Designing a minibinder for transcription-repair coupling factor

A tryptophan sits in a loop of the target, between a helix bearing acidic side chains and a strand bearing valines. The target is transcription-repair coupling factor from Bacteroidota, possibly just one domain of it, and the binder is a helical protein of 93 residues.

Target: MISAGFVHTVYFWLKEGTTEADKAEFEKGLAGLGEIDTVQTIFFGPPAQTPRDVVDNSYGYGLTLLFKNRADQDSYQVNPDHDKFIEAHSHLWERVQVYDYLVK

Starting binder: SPEERRVAELKKEGFALLRRFAKENGVSEDSTKDLKFNVDQALDYFLAGDDDKGYEYLDRLEKGFRKVFSKVDKKDQEKELDAVKAVVWKFIL

Computed backbone of the complex, before any changes:
Amino acid sequence: MISAGFVHTVYFWLKEGTTEADKAEFEKGLAGLGEIDTVQTIFFGPPAQTPRDVVDNSYGYGLTLLFKNRADQDSYQVNPDHDKFIEAHSHLWERVQVYDYLVK
Amino acid sequence: SPEERRVAELKKEGFALLRRFAKENGVSEDSTKDLKFNVDQALDYFLAGDDDKGYEYLDRLEKGFRKVFSKVDKKDQEKELDAVKAVVWKFIL
């Protein structure tokens, strides 16, 4: 049972020419974010490709992180391992979109 | 606000990266002035929630960086450009 009060969702658009090897390392990096102490749960993966026009299928990876509250997300945001992930992998993406929402 | 303090810290990090790279490659610090401005503005616009402007200044940073450091090996240019842009990504993500 998850007691999360805060959801942090990120969509990444990858640069042209990103290789399968680059994607494999990126996925290891994403999984590593789930080991940061305030992260309760992590999901990530490619777009599901559902066909309705309202669905944006143009991104390369989605990432969802569950936190207990805003303060735990703030702590994650400044965690050295978060910074290391960005330093190691940000060369792979050209654009991101973030949605943060509260669990009702 | 904590977000304003975080942005201020990230600006200093980005400016330090630009200053260091210029020194390492014999480029004047004055040549990096517009690059520092672009880092500053990108972070301010993302802080304000104007993502379109934030990305506009990232694009300006990228183009200006390649011009200022055009004599530096392309692999080293791109590695350092990625490191400078990562400063902005640290705020966004």
């Amino acid at each position: 049972m998850i007691s999360a009060g805060f959801v942090h969702t990120v969509y990444f658009w990858l640069k042209e020419g990103t290789t399968e090897a680059d994607k494999a390392e990126f996925e290891k990096g994403l999984a590593g974010l789930g080991e940061i102490d305030t992260v309760q749960t992590i999901f990530f993966g490619p777009p599901a490709q559902t066909p309705r026009d309202v669905v944006d299928n143009s991104y390369g990876y989605g990432l969802t992180l569950l936190f207990k509250n805003r303060a735990d997300q703030d702590s994650y945001q400044v965690n050295p391992d978060h910074d290391k992930f960005i330093e190691a992998h940000s060369h792979l993406w050209e654009r991101v979109q973030v949605y943060d929402y509260l669990v009702k | 606000s904590p977000e304003e303090r975080r942005v201020a810290e990230l600006k200093k990090e980005g400016f330090a990266l630009l200053r260091r790279f210029a020194k390492e490659n014999g480029v004047s610090e004055d040549s990096t002035k517009d690059l520092k401005f672009n880092v500053d503005q990108a972070l301010d616009y993302f802080l304000a929630g104007d993502d379109d402007k934030g990305y506009e200044y990232l694009d300006r940073l990228e183009k200006g960086f390649r011009k200022v450091f055009s004599k530096v090996d392309k692999k080293d240019q791109e590695k350092e450009l990625d490191a400078v842009k990562a400063v902005v990504w640290k705020f966004i993500l």

All structures and binding effects here come from computation, not experiment. Each candidate is made from the best design so far, the incumbent, and compared with it. Edited residues always belong to the binder.

1. Problem: Binder P2, in helix 1, has no steady contact, while D82, in helix 4, forms a salt bridge with target K15 and packs against target H91. If the binder carries P2->M/D82->N, does binding get stronger? Solution: Yes, it is predicted to. M2 reaches target D74, and N82 keeps the H91 contact without the salt bridge. Added packing may help, though neither edit is tested alone. Both carry forward in the new incumbent.

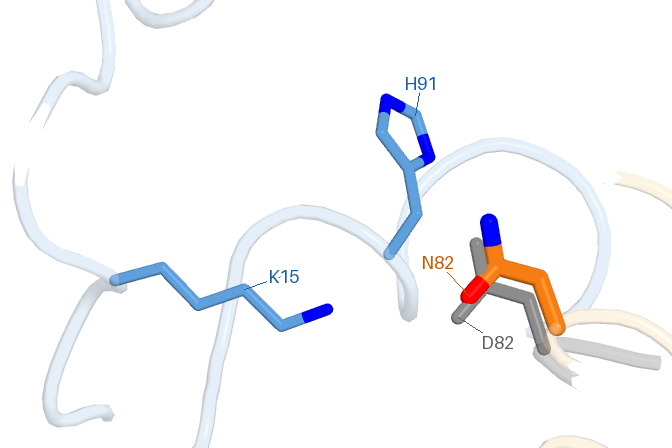
D82->N near target K15 and H91, with the old side chain gray, the new one orange and target residues blue. Here and below, any dashes link polar atoms that lie close in one sampled model; a bond that most other predictions lack is treated as absent in the text.

2. Problem: D52, in helix 3, grazes target R95, and W89, in helix 4, packs against target S90, W93, E94 and V96. What's the verdict on D52->T/W89->Q? Solution: Unfavourable, with far weaker predicted binding. T52 has no steady contact. Q89 hydrogen-bonds to target W93 but leaves E94 and V96, and binder Y55 loses its packing on target R95. A polar contact probably cannot replace a broad aromatic face.

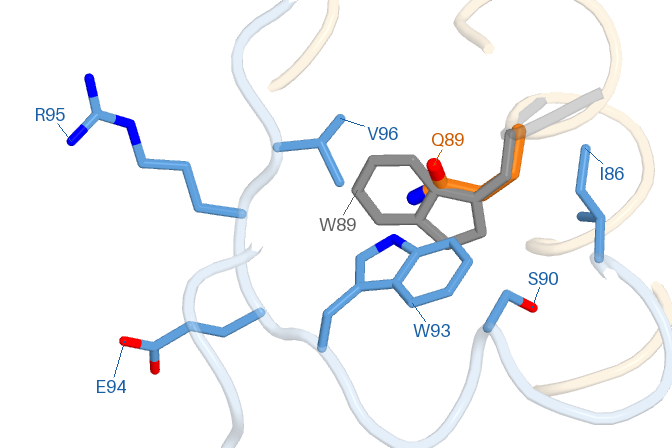
W89->Q near target S90, W93, E94 and V96.

3. Problem: Y55, in helix 3, packs against target R95 and hydrogen-bonds to the backbone of target V96, which W89 also touches. How should Y55->E/W89->D rank against the incumbent? Solution: Far below it in predicted binding. E55 has no steady contact, and D89 makes only a hydrogen bond to target W93. Swapping two rings for acids likely strips away too much packing.

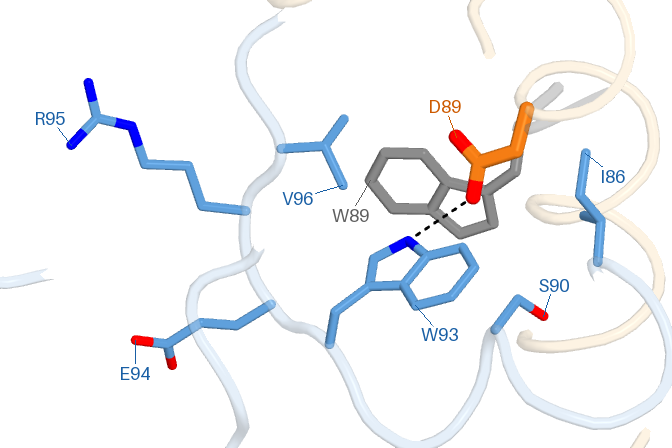
W89->D near target S90, W93, E94 and V96.

4. Problem: Y55 holds the target strand at R95 and V96. K90, in helix 4, packs along target D83, I86 and E87, forms a salt bridge with E87 and hydrogen-bonds to target Q77 through its backbone. Is it true that Y55->Q/K90->H leaves binding unaffected? Solution: No, predicted binding drops sharply. Q55 merely brushes the strand. H90 hydrogen-bonds to target D83 but loses E87 and Q77, perhaps being too short and too weakly charged. Either edit could be responsible.

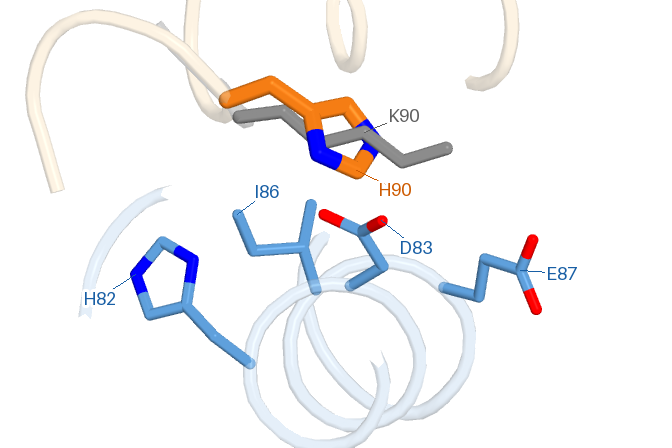
K90->H near target D83, I86 and E87.

5. Problem: M2 rests against target D74, while T32, in helix 2, has no steady contact. With M2->R/T32->V, is binding tightened or loosened? Solution: Seemingly neither, in the model. R2 forms a salt bridge with target D74, V32 stays uninvolved, and binder K90 and L93 lose backbone hydrogen bonds to target Q77. Gains and losses may cancel. The incumbent stays.

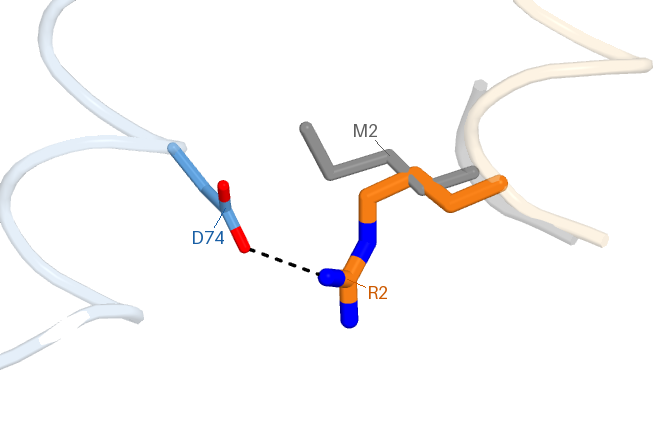
M2->R near target D74.

6. Problem: Y55 hydrogen-bonds to the target strand. The binder's terminal L93 nestles among target V10, F12, I86, W93 and V96, its backbone bonding to target H8, Q77 and H82. Does the binder bind better or worse after Y55->F/L93->M? Solution: Worse, the prediction says. F55 lacks the hydroxyl and has no steady contact. M93 keeps most of the packing but loses target V10, H8 and Q77. Lost hydrogen bonds at either position could explain the drop.

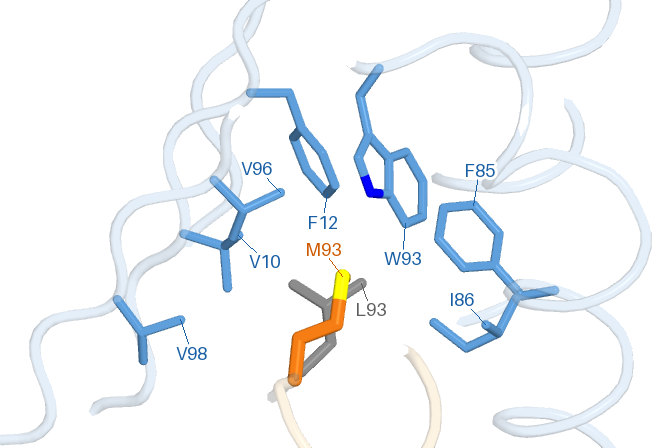
L93->M among target V10, F12, I86, W93 and V96.

7. Problem: R6, in helix 1, packs against target V78 and forms a salt bridge with target D83, while K90 pairs with target E87. If the binder carries R6->E/K90->R, does binding get stronger? Solution: No, it is expected to weaken instead. E6 only skims target Q77, and R90 pairs with D83 rather than E87. An acid at position 6 probably suits this acidic patch poorly, and the V78 packing is gone.

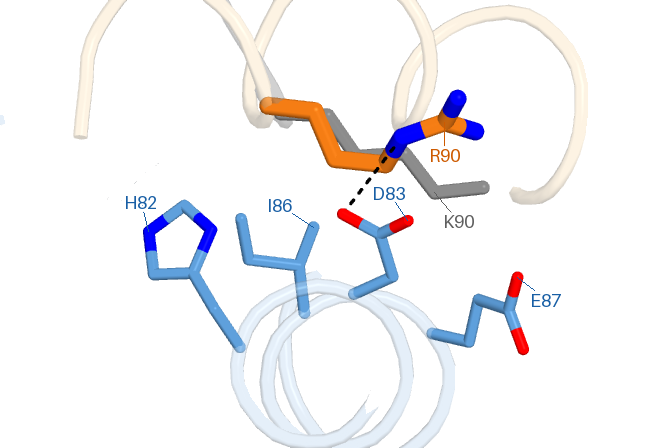
K90->R near target D83, I86 and E87.

8. Problem: A86, in helix 4, lightly touches target I86, E87 and S90, and K90 has its salt bridge to E87. What's the verdict on A86->Q/K90->E? Solution: Unfavourable, with weaker computed binding. Q86 adds packing and a hydrogen bond to the backbone of target D83, but E90 puts a negative charge beside that same aspartate. Repulsion and the lost salt bridge plausibly outweigh the gains.

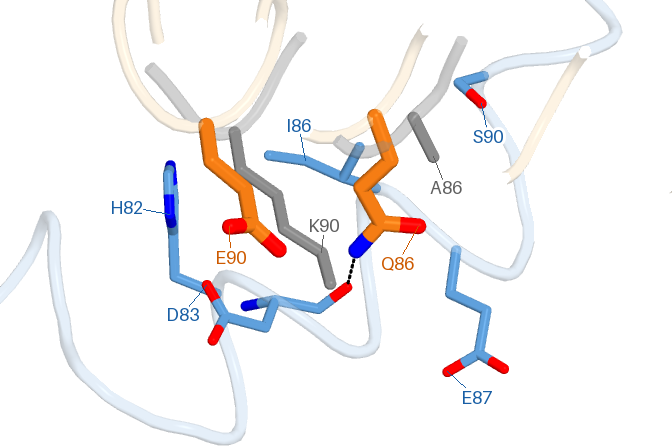
A86->Q/K90->E near target D83, I86, E87 and S90.

9. Problem: E3, in helix 1, forms a salt bridge with target R70 but lies near the like-charged target D74. L93 occupies the hydrophobic pocket around target F12. How should E3->W/L93->T rank against the incumbent? Solution: Level with it in predicted binding, so neither edit is kept. W3 packs against target D74 and Q77. T93 retains target F12 and I86 and its backbone bonds to H8 and Q77, but fills less of the pocket. New packing from helix 1 may compensate.

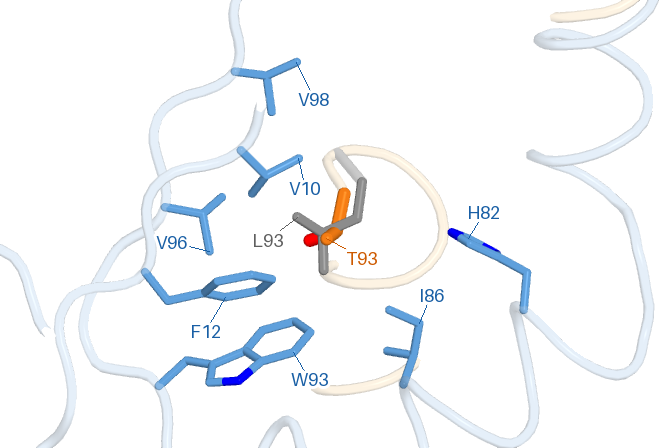
L93->T among target V10, F12, I86 and W93.

10. Problem: M2 touches target D74, and Y55 engages target R95 and V96. Is it true that M2->K/Y55->F leaves binding unaffected? Solution: No, modelled binding drops. K2 forms a salt bridge with target D74, while F55 hardly reaches V96. Since a similar bridge in candidate 5 comes with no net change, the missing tyrosine hydroxyl is the likelier cause.

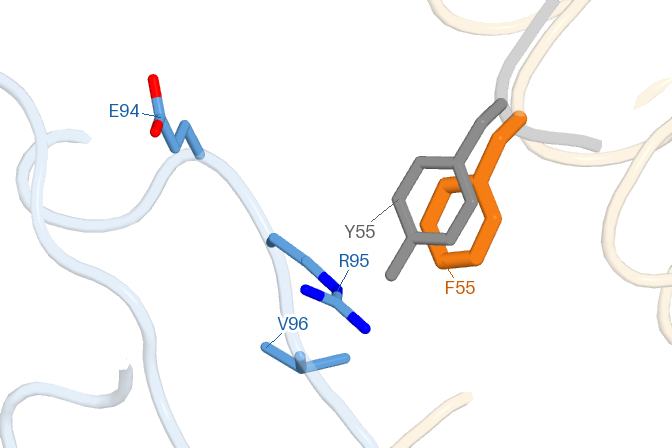
Y55->F near target E94, R95 and V96.

11. Problem: R6 contacts target V78 and D83, and K90 pairs with target E87. With R6->L/K90->R, is binding tightened or loosened? Solution: Neither, by the look of the prediction, and the incumbent stays. L6 keeps the V78 packing while R90 takes over the D83 salt bridge. Candidate 7 differs only at position 6, so leucine is favoured over glutamate there, probably because it packs without adding negative charge.

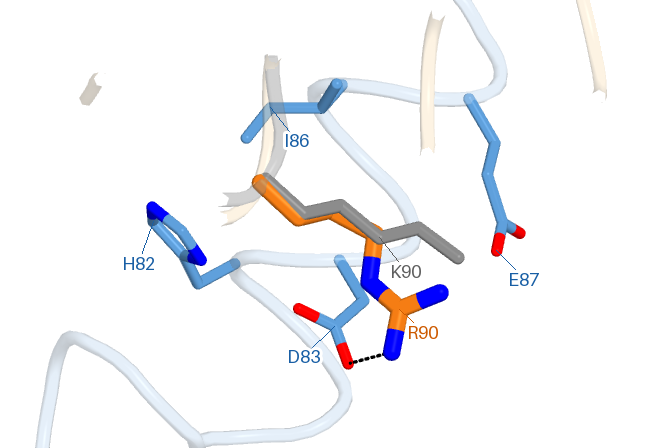
K90->R near target H82, D83, I86 and E87.

12. Problem: W89 spans target S90, W93, E94 and V96, and K90 lies along the acidic target helix. Does the binder bind better or worse after W89->F/K90->E? Solution: Far worse, as computed. F89 keeps all those contacts except E94, but E90 sits close to both target D83 and E87. Charge repulsion is the likely culprit, echoing candidate 8.

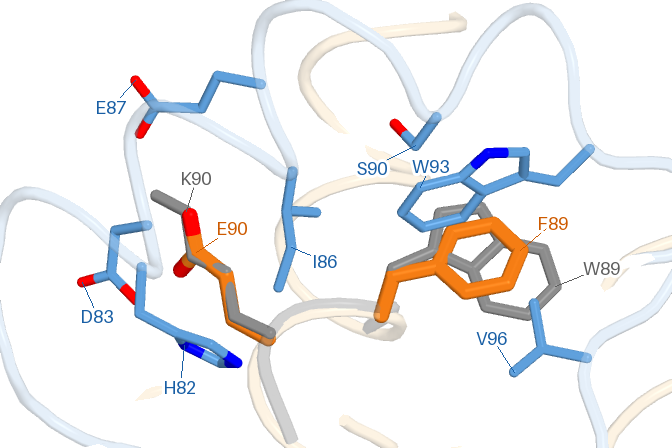
W89->F/K90->E near target D83, E87, S90, W93 and V96.

13. Problem: W89 lies against target W93 and its neighbours, while I92, in helix 4, brushes target Q77, V96 and V98. If the binder carries W89->F/I92->V, does binding get stronger? Solution: Yes, it is predicted to. F89 packs only against target W93, and V92 still makes just glancing contact. Elsewhere, binder D52 gains a salt bridge with target R95 and binder A86 packs against target I86. Smaller side chains may let the binder settle differently, but with other contacts lost, the explanation is incomplete. Both edits join the incumbent.

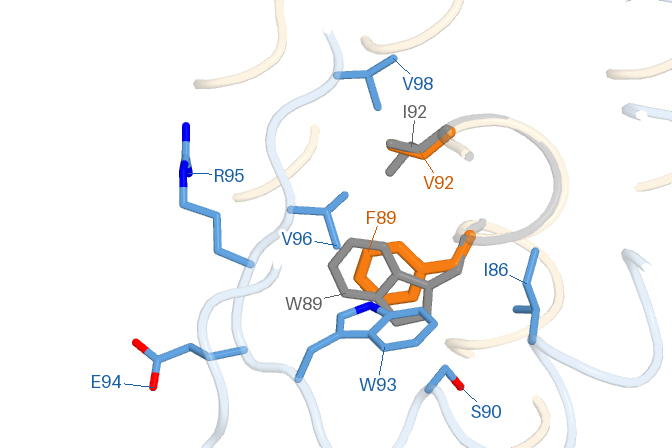
W89->F/I92->V near target W93, V96 and V98.

14. Problem: N82 rests on target H91, and L93 packs against target V10, F12, I86 and W93. What's the verdict on N82->S/L93->Q? Solution: Unfavourable, with much weaker predicted binding. S82 scarcely reaches target H91. Q93 hydrogen-bonds to target H82 but loses V10 and I86, and binder D52 loses its salt bridge. A long polar side chain is probably costly in this pocket, though the serine may share the blame.

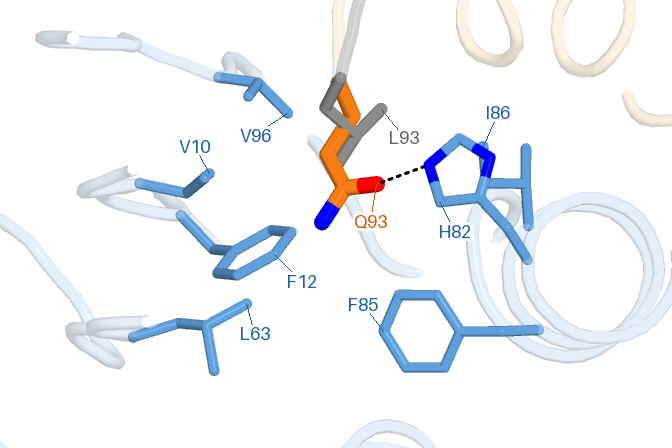
L93->Q among target V10, F12, H82 and I86.

15. Problem: D52 now pairs with target R95, against which Y55 also packs. How should D52->V/Y55->R rank against the incumbent? Solution: Far below it in modelled binding. Neither new residue makes a steady contact. Removing an acid and adding a base near a target arginine likely undoes helix 3's grip on the strand.

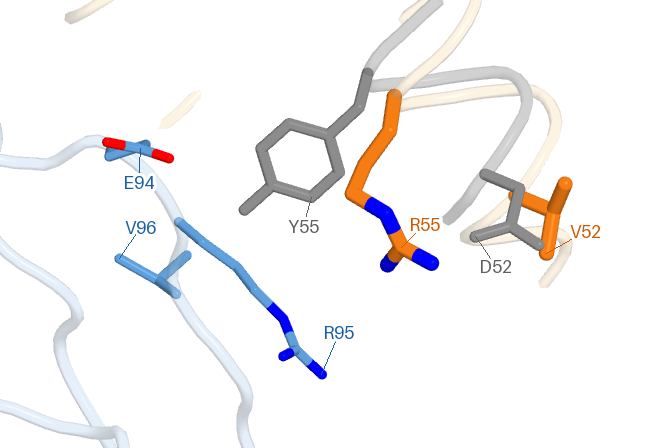
D52->V/Y55->R near target E94, R95 and V96.

16. Problem: D52 has its salt bridge to target R95, and L93 sits in the pocket by target F12. Is it true that D52->W/L93->W leaves binding unaffected? Solution: No, predicted binding falls steeply. W52 makes no steady contact. The tryptophan at binder position 93 reaches further, to target L33, L63 and F85, but loses the backbone bonds to target H8 and H82. Its bulk may displace the chain end, and the lost salt bridge may also count.

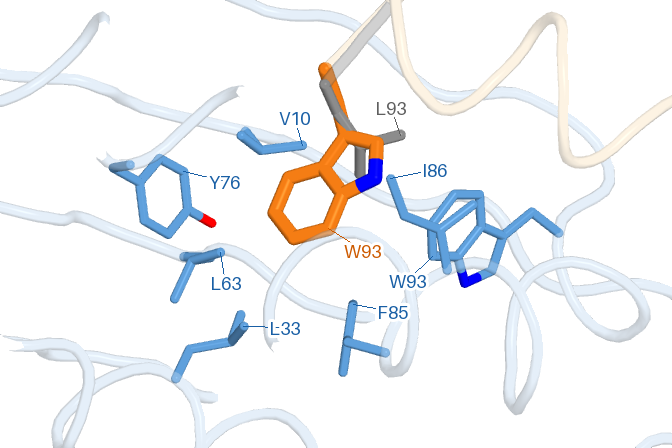
L93->W among target V10, L33, L63, F85, I86 and W93.

The best design overall is candidate 13, carrying P2->M/D82->N/W89->F/I92->V. Its interface is confidently modelled, and it is predicted to bind far better than the starting binder.

Final binder: SMEERRVAELKKEGFALLRRFAKENGVSEDSTKDLKFNVDQALDYFLAGDDDKGYEYLDRLEKGFRKVFSKVDKKDQEKELNAVKAVVFKFVL

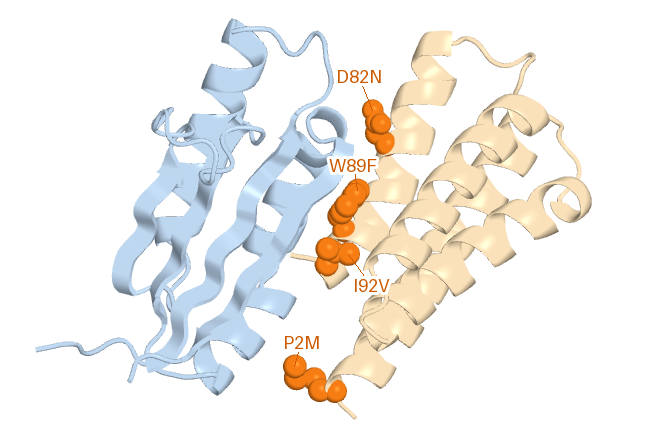
The final complex, with the target pale blue, the binder pale orange and side chains that differ from the start as orange spheres.

Because the edits come in pairs, what this target wants is largely inferred. The predictions favour tyrosine at binder position 55, packing against target R95 and bonding to the V96 backbone, with aspartate at binder position 52 nearby. They favour an aromatic ring at binder position 89 against target W93, and lysine or possibly arginine at binder position 90 facing target D83 and E87. Binder position 6 suits arginine or leucine against target V78. At the binder's end, leucine fits the pocket around target F12 while its backbone bonds to H8, Q77 and H82, and threonine is tolerated alongside E3->W. The predictions argue against replacing binder Y55, placing acids at 6 or 90, putting small polar residues at 89, or filling position 93 with glutamine or tryptophan.